# A minibinder for a bacterial protein-tyrosine-phosphatase

Our target is a bacterial protein-tyrosine-phosphatase.

Target sequence: MSAPIRILAICVHNSARSQMAEWYLNQFGEGRLAVESAGLEPGVINPLVIEVMREEGVDLSGKPTNGVFDFYRQGRLYDYVLTVCTAEQEARCPLFPGVVRRLHWDLEDPSRVTGSHEEKLEKVRRIRDDIRERAQTLAASLLAGKAAGRVQADAEKAPL

Starting binder: QNYIDVMREFYKILKKEFGKDNDVDLVFAKPKIIEVWVFLSKSVSLEEAEKRLEKVNKKVKKSKIFKKYKYEYNIFKYKKGTYVLVVNLKLQ

Predicted starting complex, target first:
Amino acid sequence: MSAPIRILAICVHNSARSQMAEWYLNQFGEGRLAVESAGLEPGVINPLVIEVMREEGVDLSGKPTNGVFDFYRQGRLYDYVLTVCTAEQEARCPLFPGVVRRLHWDLEDPSRVTGSHEEKLEKVRRIRDDIRERAQTLAASLLAGKAAGRVQADAEKAPL
Amino acid sequence: QNYIDVMREFYKILKKEFGKDNDVDLVFAKPKIIEVWVFLSKSVSLEEAEKRLEKVNKKVKKSKIFKKYKYEYNIFKYKKGTYVLVVNLKLQ
């Protein structure tokens, strides 16, 4: 049994997008991906995210946020880094050492949605569903490449 | 071989400006990008750190070895009132 592919999902606060990405990638990875998430400036999980994830039977309440810089100082290593922020924000993201590839999902920030509570929930629900679909596609791609012994990603955007 | 010399000189400049009172880690070095993280101690204010970052900028601009590189940095809040500086040279 080979070691799982290690992935770090990064957003600014680890309060929304990276938390959802971590969950779905682990689910679709079926024990063959080991996914963690962290923020550049870790915060508190967004209550709207807790609510929309509960619709999926997932309870993120009480889950801690983690820091990218702390994970580095702990000596954690990853095969992939996935940034789940806007393209503008991604340009400022630090490089994590030792990674095989850096991937990016350009996703709307759930903390910036506006409207009534129900309108905000609907917007965050759409972001959640987008993440779920992307996670399913990425997991399938990585596991197919793992079986072939190599991954040739079309979406390589991080400097090598 | 050329980016190795760039990396060594850049790291040396950052160690000189920050290394006495802060942790300075060379995190990533490839031909297109060299990235150094500076974990600021509580004794170094953000204002002082920004002054030192400008001194680094001036040294980078004066040296021909960095001619093809763009100097950039970002500052992130870290533990209890401290910061991490993410400082890089990107090949243009």
């Amino acid at each position: 049994m080979s070691a799982p592919i290690r992935i770090l999902a990064i957003c600014v606060h680890n309060s929304a997008r990276s938390q959802m990405a971590e969950w779905y990638l682990n689910q679709f990875g079926e024990g063959r991906l080991a996914v963690e998430s962290a923020g550049l400036e870790p915060g508190v999980i967004n209550p709207l995210v807790i609510e929309v994830m509960r619709e999926e039977g997932v309870d993120l309440s009480g889950k801690p946020t983690n820091g990218v810089f702390d994970f580095y100082r702990q000596g954690r290593l990853y095969d992939y880094v996935l940034t789940v922020c806007t393209a503008e924000q991604e340009a400022r993201c630090p490089l994590f050492p030792g990674v095989v590839r850096r991937l990016h999902w350009d996703l709307e920030d759930p903390s910036r949605v506006t409207g009534s509570h129900e309108e905000k929930l609907e917007k965050v629900r759409r972001i959640r569903d987008d993440i779920r679909e992307r996670a399913q596609t990425l997991a399938a791609s990585l596991l197919a490449g793992k079986a072939a012994g190599r991954v040739q990603a079309d979406a390589e955007k991080a400097p090598l | 071989q050329n980016y190795i010399d760039v990396m060594r000189e850049f790291y040396k400049i950052l160690k000189k400006e920050f290394g006495k009172d802060n942790d300075v880690d060379l995190v990533f070095a490839k031909p297109k990008i060299i990235e150094v993280w500076v974990f600021l101690s509580k004794s170094v204010s953000l204002e002082e750190a920004e002054k030192r970052l400008e001194k680094v900028n001036k040294k980078v601009k004066k040296s021909k070895i960095f001619k093809k590189y763009k100097y950039e940095y970002n500052i992130f809040k870290y533990k209890k009132g401290t910061y991490v500086l993410v400082v890089n040279l990107k090949l243009q």

Every structure and binding effect we discuss is predicted by computation, not measured.

## The helix and the sheet

We begin with Lys16→Glu/Asn22→Ser, which scores above the starting design and becomes the reference, our design to beat. Position 16 lies in the binder's first helix and position 22 in a loop. Neither holds a steady contact with the target before or after, so their contacts don't explain the gain.

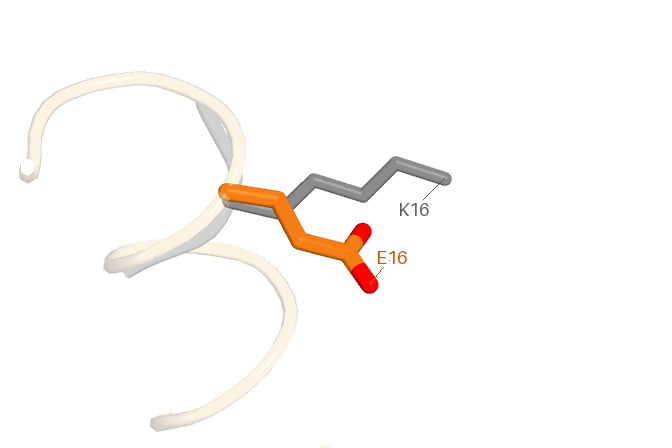
Lys16→Glu, with no target residue near enough to draw; close-ups show the old side chain in gray, the new one in orange and target residues in blue. Each close-up shows one of several predicted models, with close polar atoms joined by dashes; some don't hold up in repeat predictions, and the text doesn't count them.

Next comes Phe39→Tyr/Lys79→Ile, and it scores far below the reference. Phe39, on the binder's second strand, rests against the target's Phe69, Tyr72 and Arg73, while Lys79, on the third, forms a salt bridge with the target's Asp70. The candidate has no reliable predicted placement. Isoleucine cannot make that bridge, and the added hydroxyl may fit poorly, but we can't separate the two.

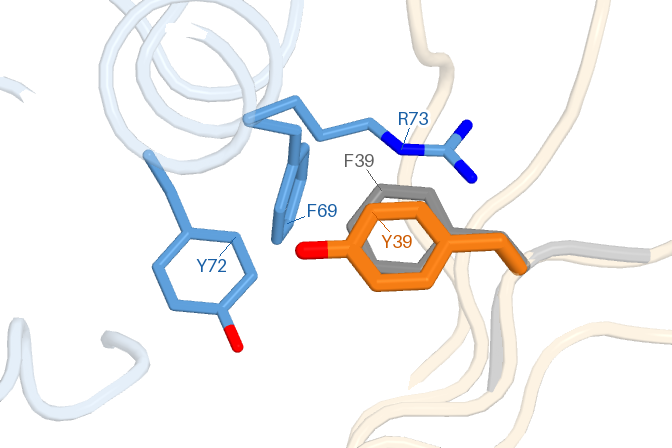
Phe39→Tyr, overlaid on the earlier pose, beside the target's Phe69, Tyr72 and Arg73.

With Glu35→Tyr/Asn74→Met, we score below the reference. On the second strand, tyrosine keeps glutamate's packing against the target's Pro94 and Leu95, and its hydrogen bond to the Leu95 backbone. On the third, methionine still touches the target's Arg92 but loses asparagine's hydrogen bond to it, a plausible cost.

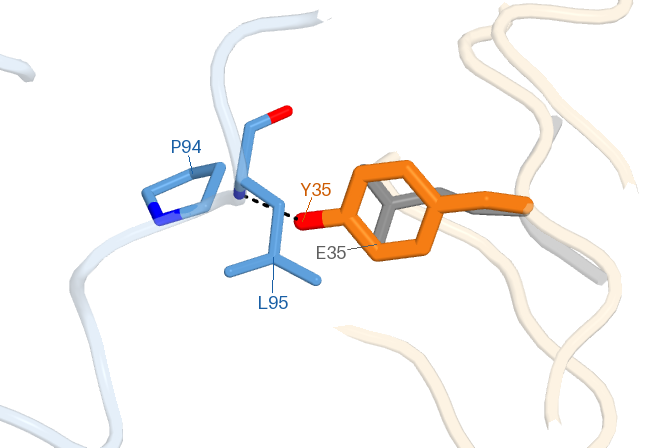
Glu35→Tyr by the target's Pro94 and Leu95, with the old binder overlaid on the new pose.

Val27→Phe/Val84→Phe lands far below the reference. The binder's Val27, on the first strand, lies against the target's Tyr72 and Pro97, and Val84, on the fourth, meets the target's Phe69. With rings at both sites, the complex can't be modelled with confidence. Perhaps one or both spaces are too tight for phenylalanine.

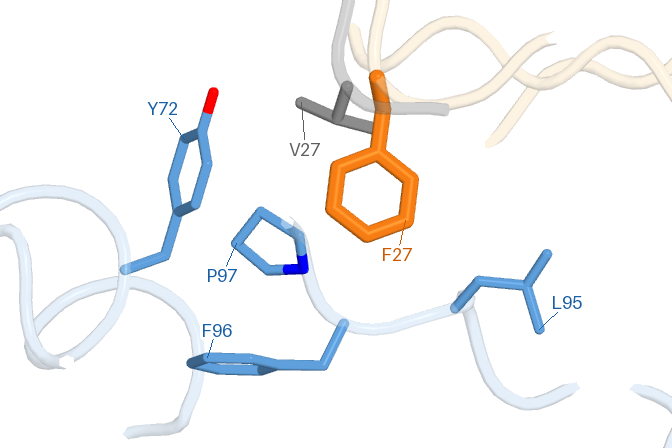
Val27→Phe near the target's Tyr72, Leu95, Phe96 and Pro97.

Now take Asp25→Phe/Lys77→Asn, which scores far below the reference. Phenylalanine on the first strand still touches the target's Tyr72 but cannot hydrogen-bond to it as aspartate does. Asparagine on the third keeps a backbone hydrogen bond to the target's Glu41, without lysine's packing. The binder's Tyr78 also loses its hydrogen bond to the target's Asp70, so several losses may be adding up.

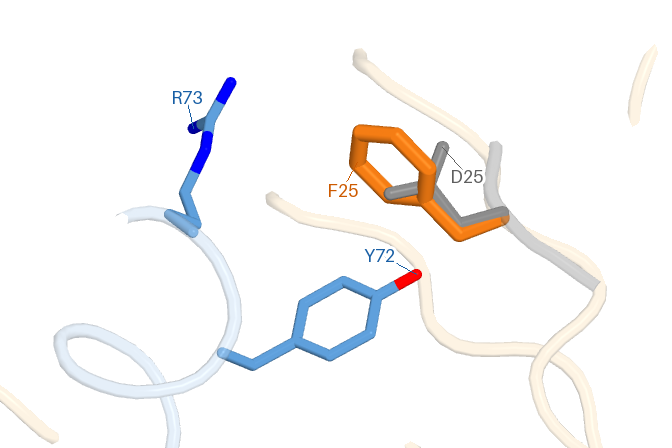
Asp25→Phe beside the target's Tyr72 and Arg73.

## Around the target's Arg92 and Leu95

The score for Asn74→Arg/Phe76→Gln falls far below the reference. Both sites are on the binder's third strand, where Asn74 hydrogen-bonds to the target's Arg92 and Phe76 spans its Leu40, Glu41, Phe69 and Pro94. No trustworthy pose emerges. We might suspect repulsion between two arginines, the loss of a broad nonpolar surface, or both.

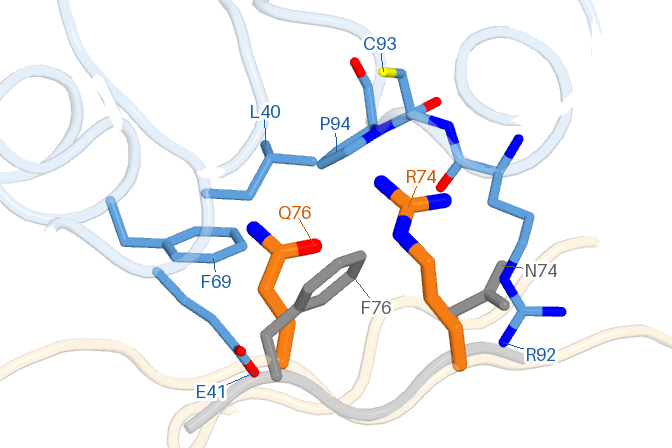
Asn74→Arg/Phe76→Gln, overlaid on the earlier pose, among the target's Leu40, Glu41, Phe69, Arg92 and Pro94.

Phe28→Tyr/Lys64→Gly scores above the reference, and we carry both substitutions forward. On the first strand, phenylalanine touches the target's Leu95 and Arg102, whereas tyrosine keeps only Leu95. Position 64, in a binder loop, has no lasting target contact either way. Glycine may suit the loop's shape, but the contacts offer no explanation.

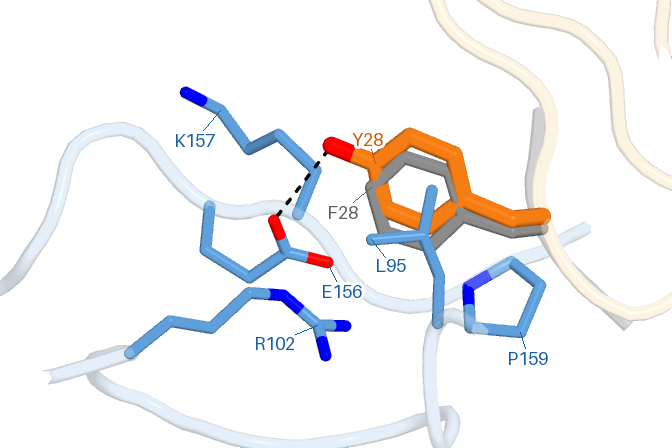
Phe28→Tyr with the target's Leu95, Arg102, Glu156, Lys157 and Pro159.

What about Phe39→Met/Asn74→Asp? It scores far below the reference. Methionine still reaches the target's Tyr72 and Arg73 but loses Phe69. Aspartate turns the hydrogen bond with the target's Arg92 into a salt bridge, and the binder's Trp37 picks up the target's Pro97. Notice that an attractive new charge pair doesn't guarantee a better design; the lost contact between aromatic rings may matter more.

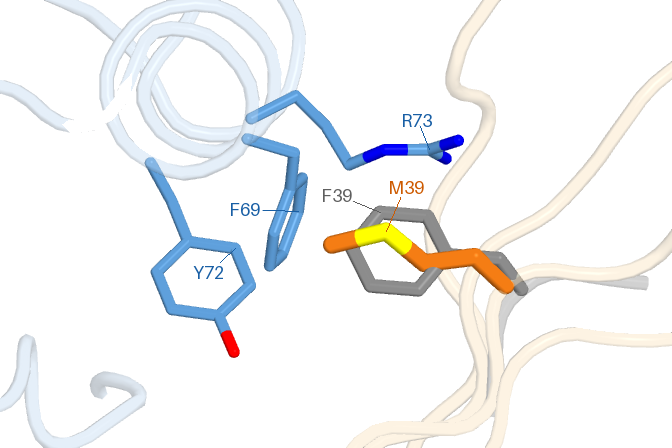
Phe39→Met facing the target's Phe69, Tyr72 and Arg73.

Lys12→Arg/Glu35→Gln gives us a score above the reference and takes its place. Position 12, in the binder's first helix, makes no steady target contact as either residue. Glutamine at 35, like glutamate, lies against the target's Leu95 and hydrogen-bonds to its backbone. A neutral amide may be easier to bury there than a charge, though the listed contacts are unchanged and the helix substitution could contribute.

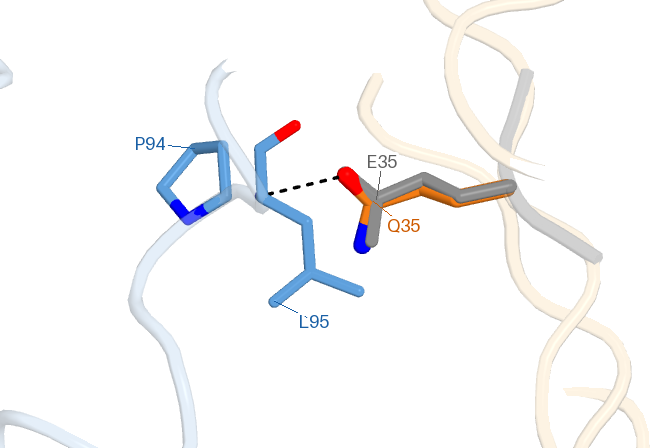
Glu35→Gln next to the target's Pro94 and Leu95.

## Around the target's Phe69 and Asp70

We turn to Lys79→Tyr/Val84→Leu, a candidate that scores far below the reference. Tyrosine replaces the salt bridge to the target's Asp70 with a hydrogen bond, while leucine, like valine, contacts the target's Phe69. Losing the charge could be costly, and so could crowding at 84. Both echo earlier candidates, though neither is tested alone.

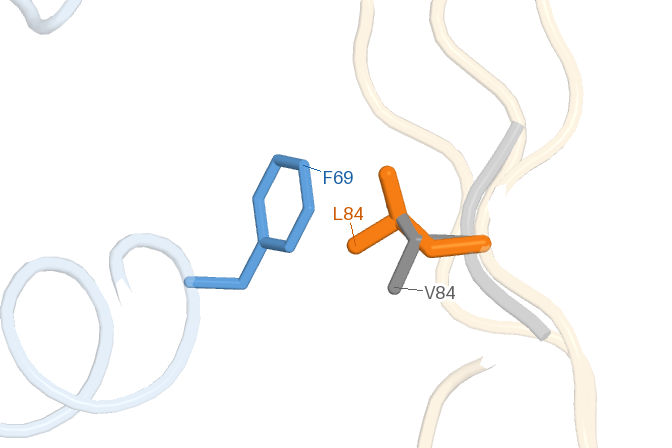
Val84→Leu against the target's Phe69.

Leu26→Phe/Phe76→Leu also scores far below the reference. On the first strand, position 26 goes from no steady contact to just grazing the target's Tyr72. Leucine at 76 keeps the target's Phe69 but gives up Leu40, Glu41 and Pro94, and the binder's Asn74 lets go of the target's Arg92. Being hydrophobic seems insufficient at 76; the ring's breadth probably counts.

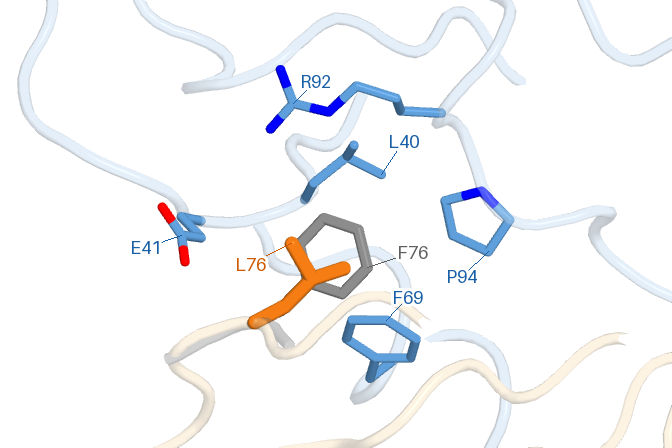
Phe76→Leu amid the target's Leu40, Glu41, Phe69, Arg92 and Pro94.

For Ile33→Trp/Tyr78→Asn, the score is below the reference. Tryptophan on the second strand touches the target's Leu95, just as isoleucine does. Tyr78 covers the target's Phe69 and Asp70 and hydrogen-bonds to Asp70, but asparagine only brushes Pro42 and Asp70.

The neighbours respond, too. The binder's Lys79 trades its salt bridge for contacts with the target's Pro42 and Thr65 backbone, Lys77 stops packing on the target's Glu41, and Trp37 gains the target's Pro97. Tyr78 may help hold this end of the strand in place.

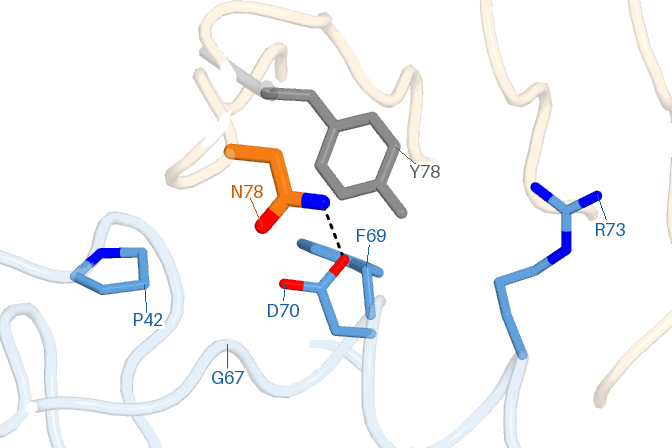
Tyr78→Asn near the target's Pro42, Phe69, Asp70 and Arg73.

Phe39→Met/Lys79→Arg comes in below the reference. Arginine keeps the salt bridge to the target's Asp70, adding contact with Pro42 and a hydrogen bond to the Thr65 backbone. The binder's Tyr78 gains the target's Leu40 and Pro42, and Trp37 gains Pro97, while Lys77 loses its packing on Glu41. Methionine again misses the target's Phe69. That loss is common to both Met39 candidates, making it a suspect, so we can't call arginine itself harmful.

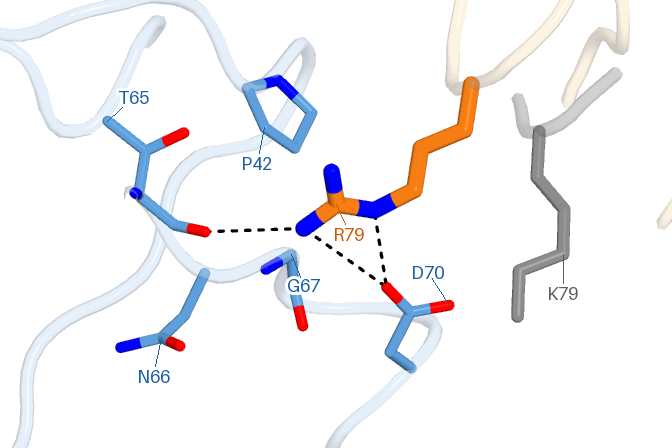
Lys79→Arg with the target's Pro42, Thr65 and Asp70.

## Along the target's Pro94 loop

Tyr28→Phe/Trp37→Tyr scores below the reference. Position 28 returns to its original residue and still touches the target's Leu95. On the second strand, Trp37 spans the target's Phe69, Tyr72, Pro94 and Phe96; tyrosine loses Phe96 but hydrogen-bonds to the Leu95 backbone. The binder's Gln35 and Phe76 also gain the target's Pro94 and Arg92, respectively. Tryptophan's larger surface may be worth more than these additions, although the reversal at 28 could also contribute.

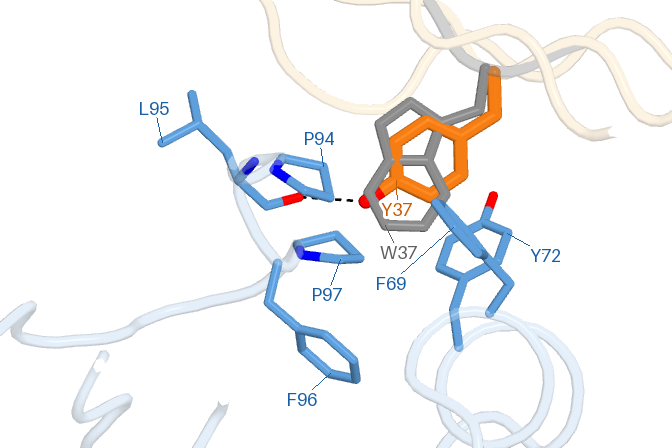
Trp37→Tyr among the target's Phe69, Tyr72, Pro94, Leu95, Phe96 and Pro97.

With Ala29→Trp/Gln35→Phe, we score far below the reference. Alanine on the first strand skims the target's Pro159, whereas tryptophan finds no steady partner. Phenylalanine lies against the target's Pro94 and Leu95 but loses the hydrogen bond to the Leu95 backbone, and the binder's Trp37 loses the target's Phe96. The missing bond may matter, but the earlier Tyr35 candidate keeps it and still scores below its reference, so bulk or the accompanying substitutions could also be involved.

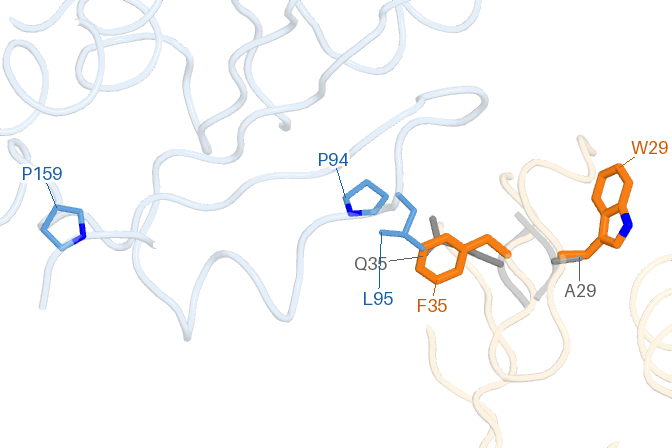
Ala29→Trp/Gln35→Phe near the target's Pro94, Leu95 and Pro159.

## What this target wants

Our best design is the reference established by Lys12→Arg/Glu35→Gln. It scores far above the start, has a confidently predicted interface, and carries Lys12→Arg/Lys16→Glu/Asn22→Ser/Phe28→Tyr/Glu35→Gln/Lys64→Gly.

Final binder: QNYIDVMREFYRILKEEFGKDSDVDLVYAKPKIIQVWVFLSKSVSLEEAEKRLEKVNKKVKKSGIFKKYKYEYNIFKYKKGTYVLVVNLKLQ

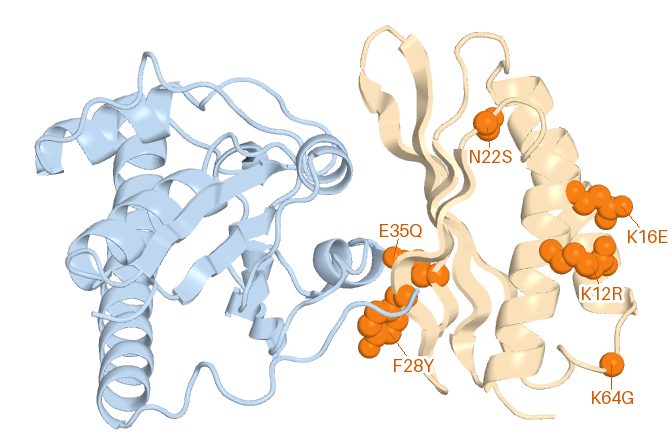
The final complex, with the target in pale blue, the binder in pale orange and side chains that differ from the start as orange spheres.

Because substitutions come in pairs, our reading of each position is an inference. The predictions favor a binder sheet with an aromatic centre: Trp37, Phe39, Phe76 and Tyr78 all meet the target's Phe69, and between them cover Tyr72, Pro94 and Phe96. Compact valines at binder positions 27, 84 and 86 fill in around them, with Tyr28 and Ile33 against the target's Leu95.

Around that centre, the predictions favor matched polar partners. The binder's Asp23 and Lys79 form salt bridges with the target's Arg73 and Asp70. Its Asp25, Gln35, Asn74 and Tyr78 hydrogen-bond to the target's Tyr72, Leu95 backbone, Arg92 and Asp70, respectively, and the backbone of Lys77 bonds to the target's Glu41.

For predicted binding, avoid shrinking the central aromatics, enlarging the valines at 27 and 84, removing the positive charge at 79, or swapping the polar residues at 25, 35 and 74 for bulky ones. What the predictions favor is keeping that core intact, with modest changes at its rim and away from the target.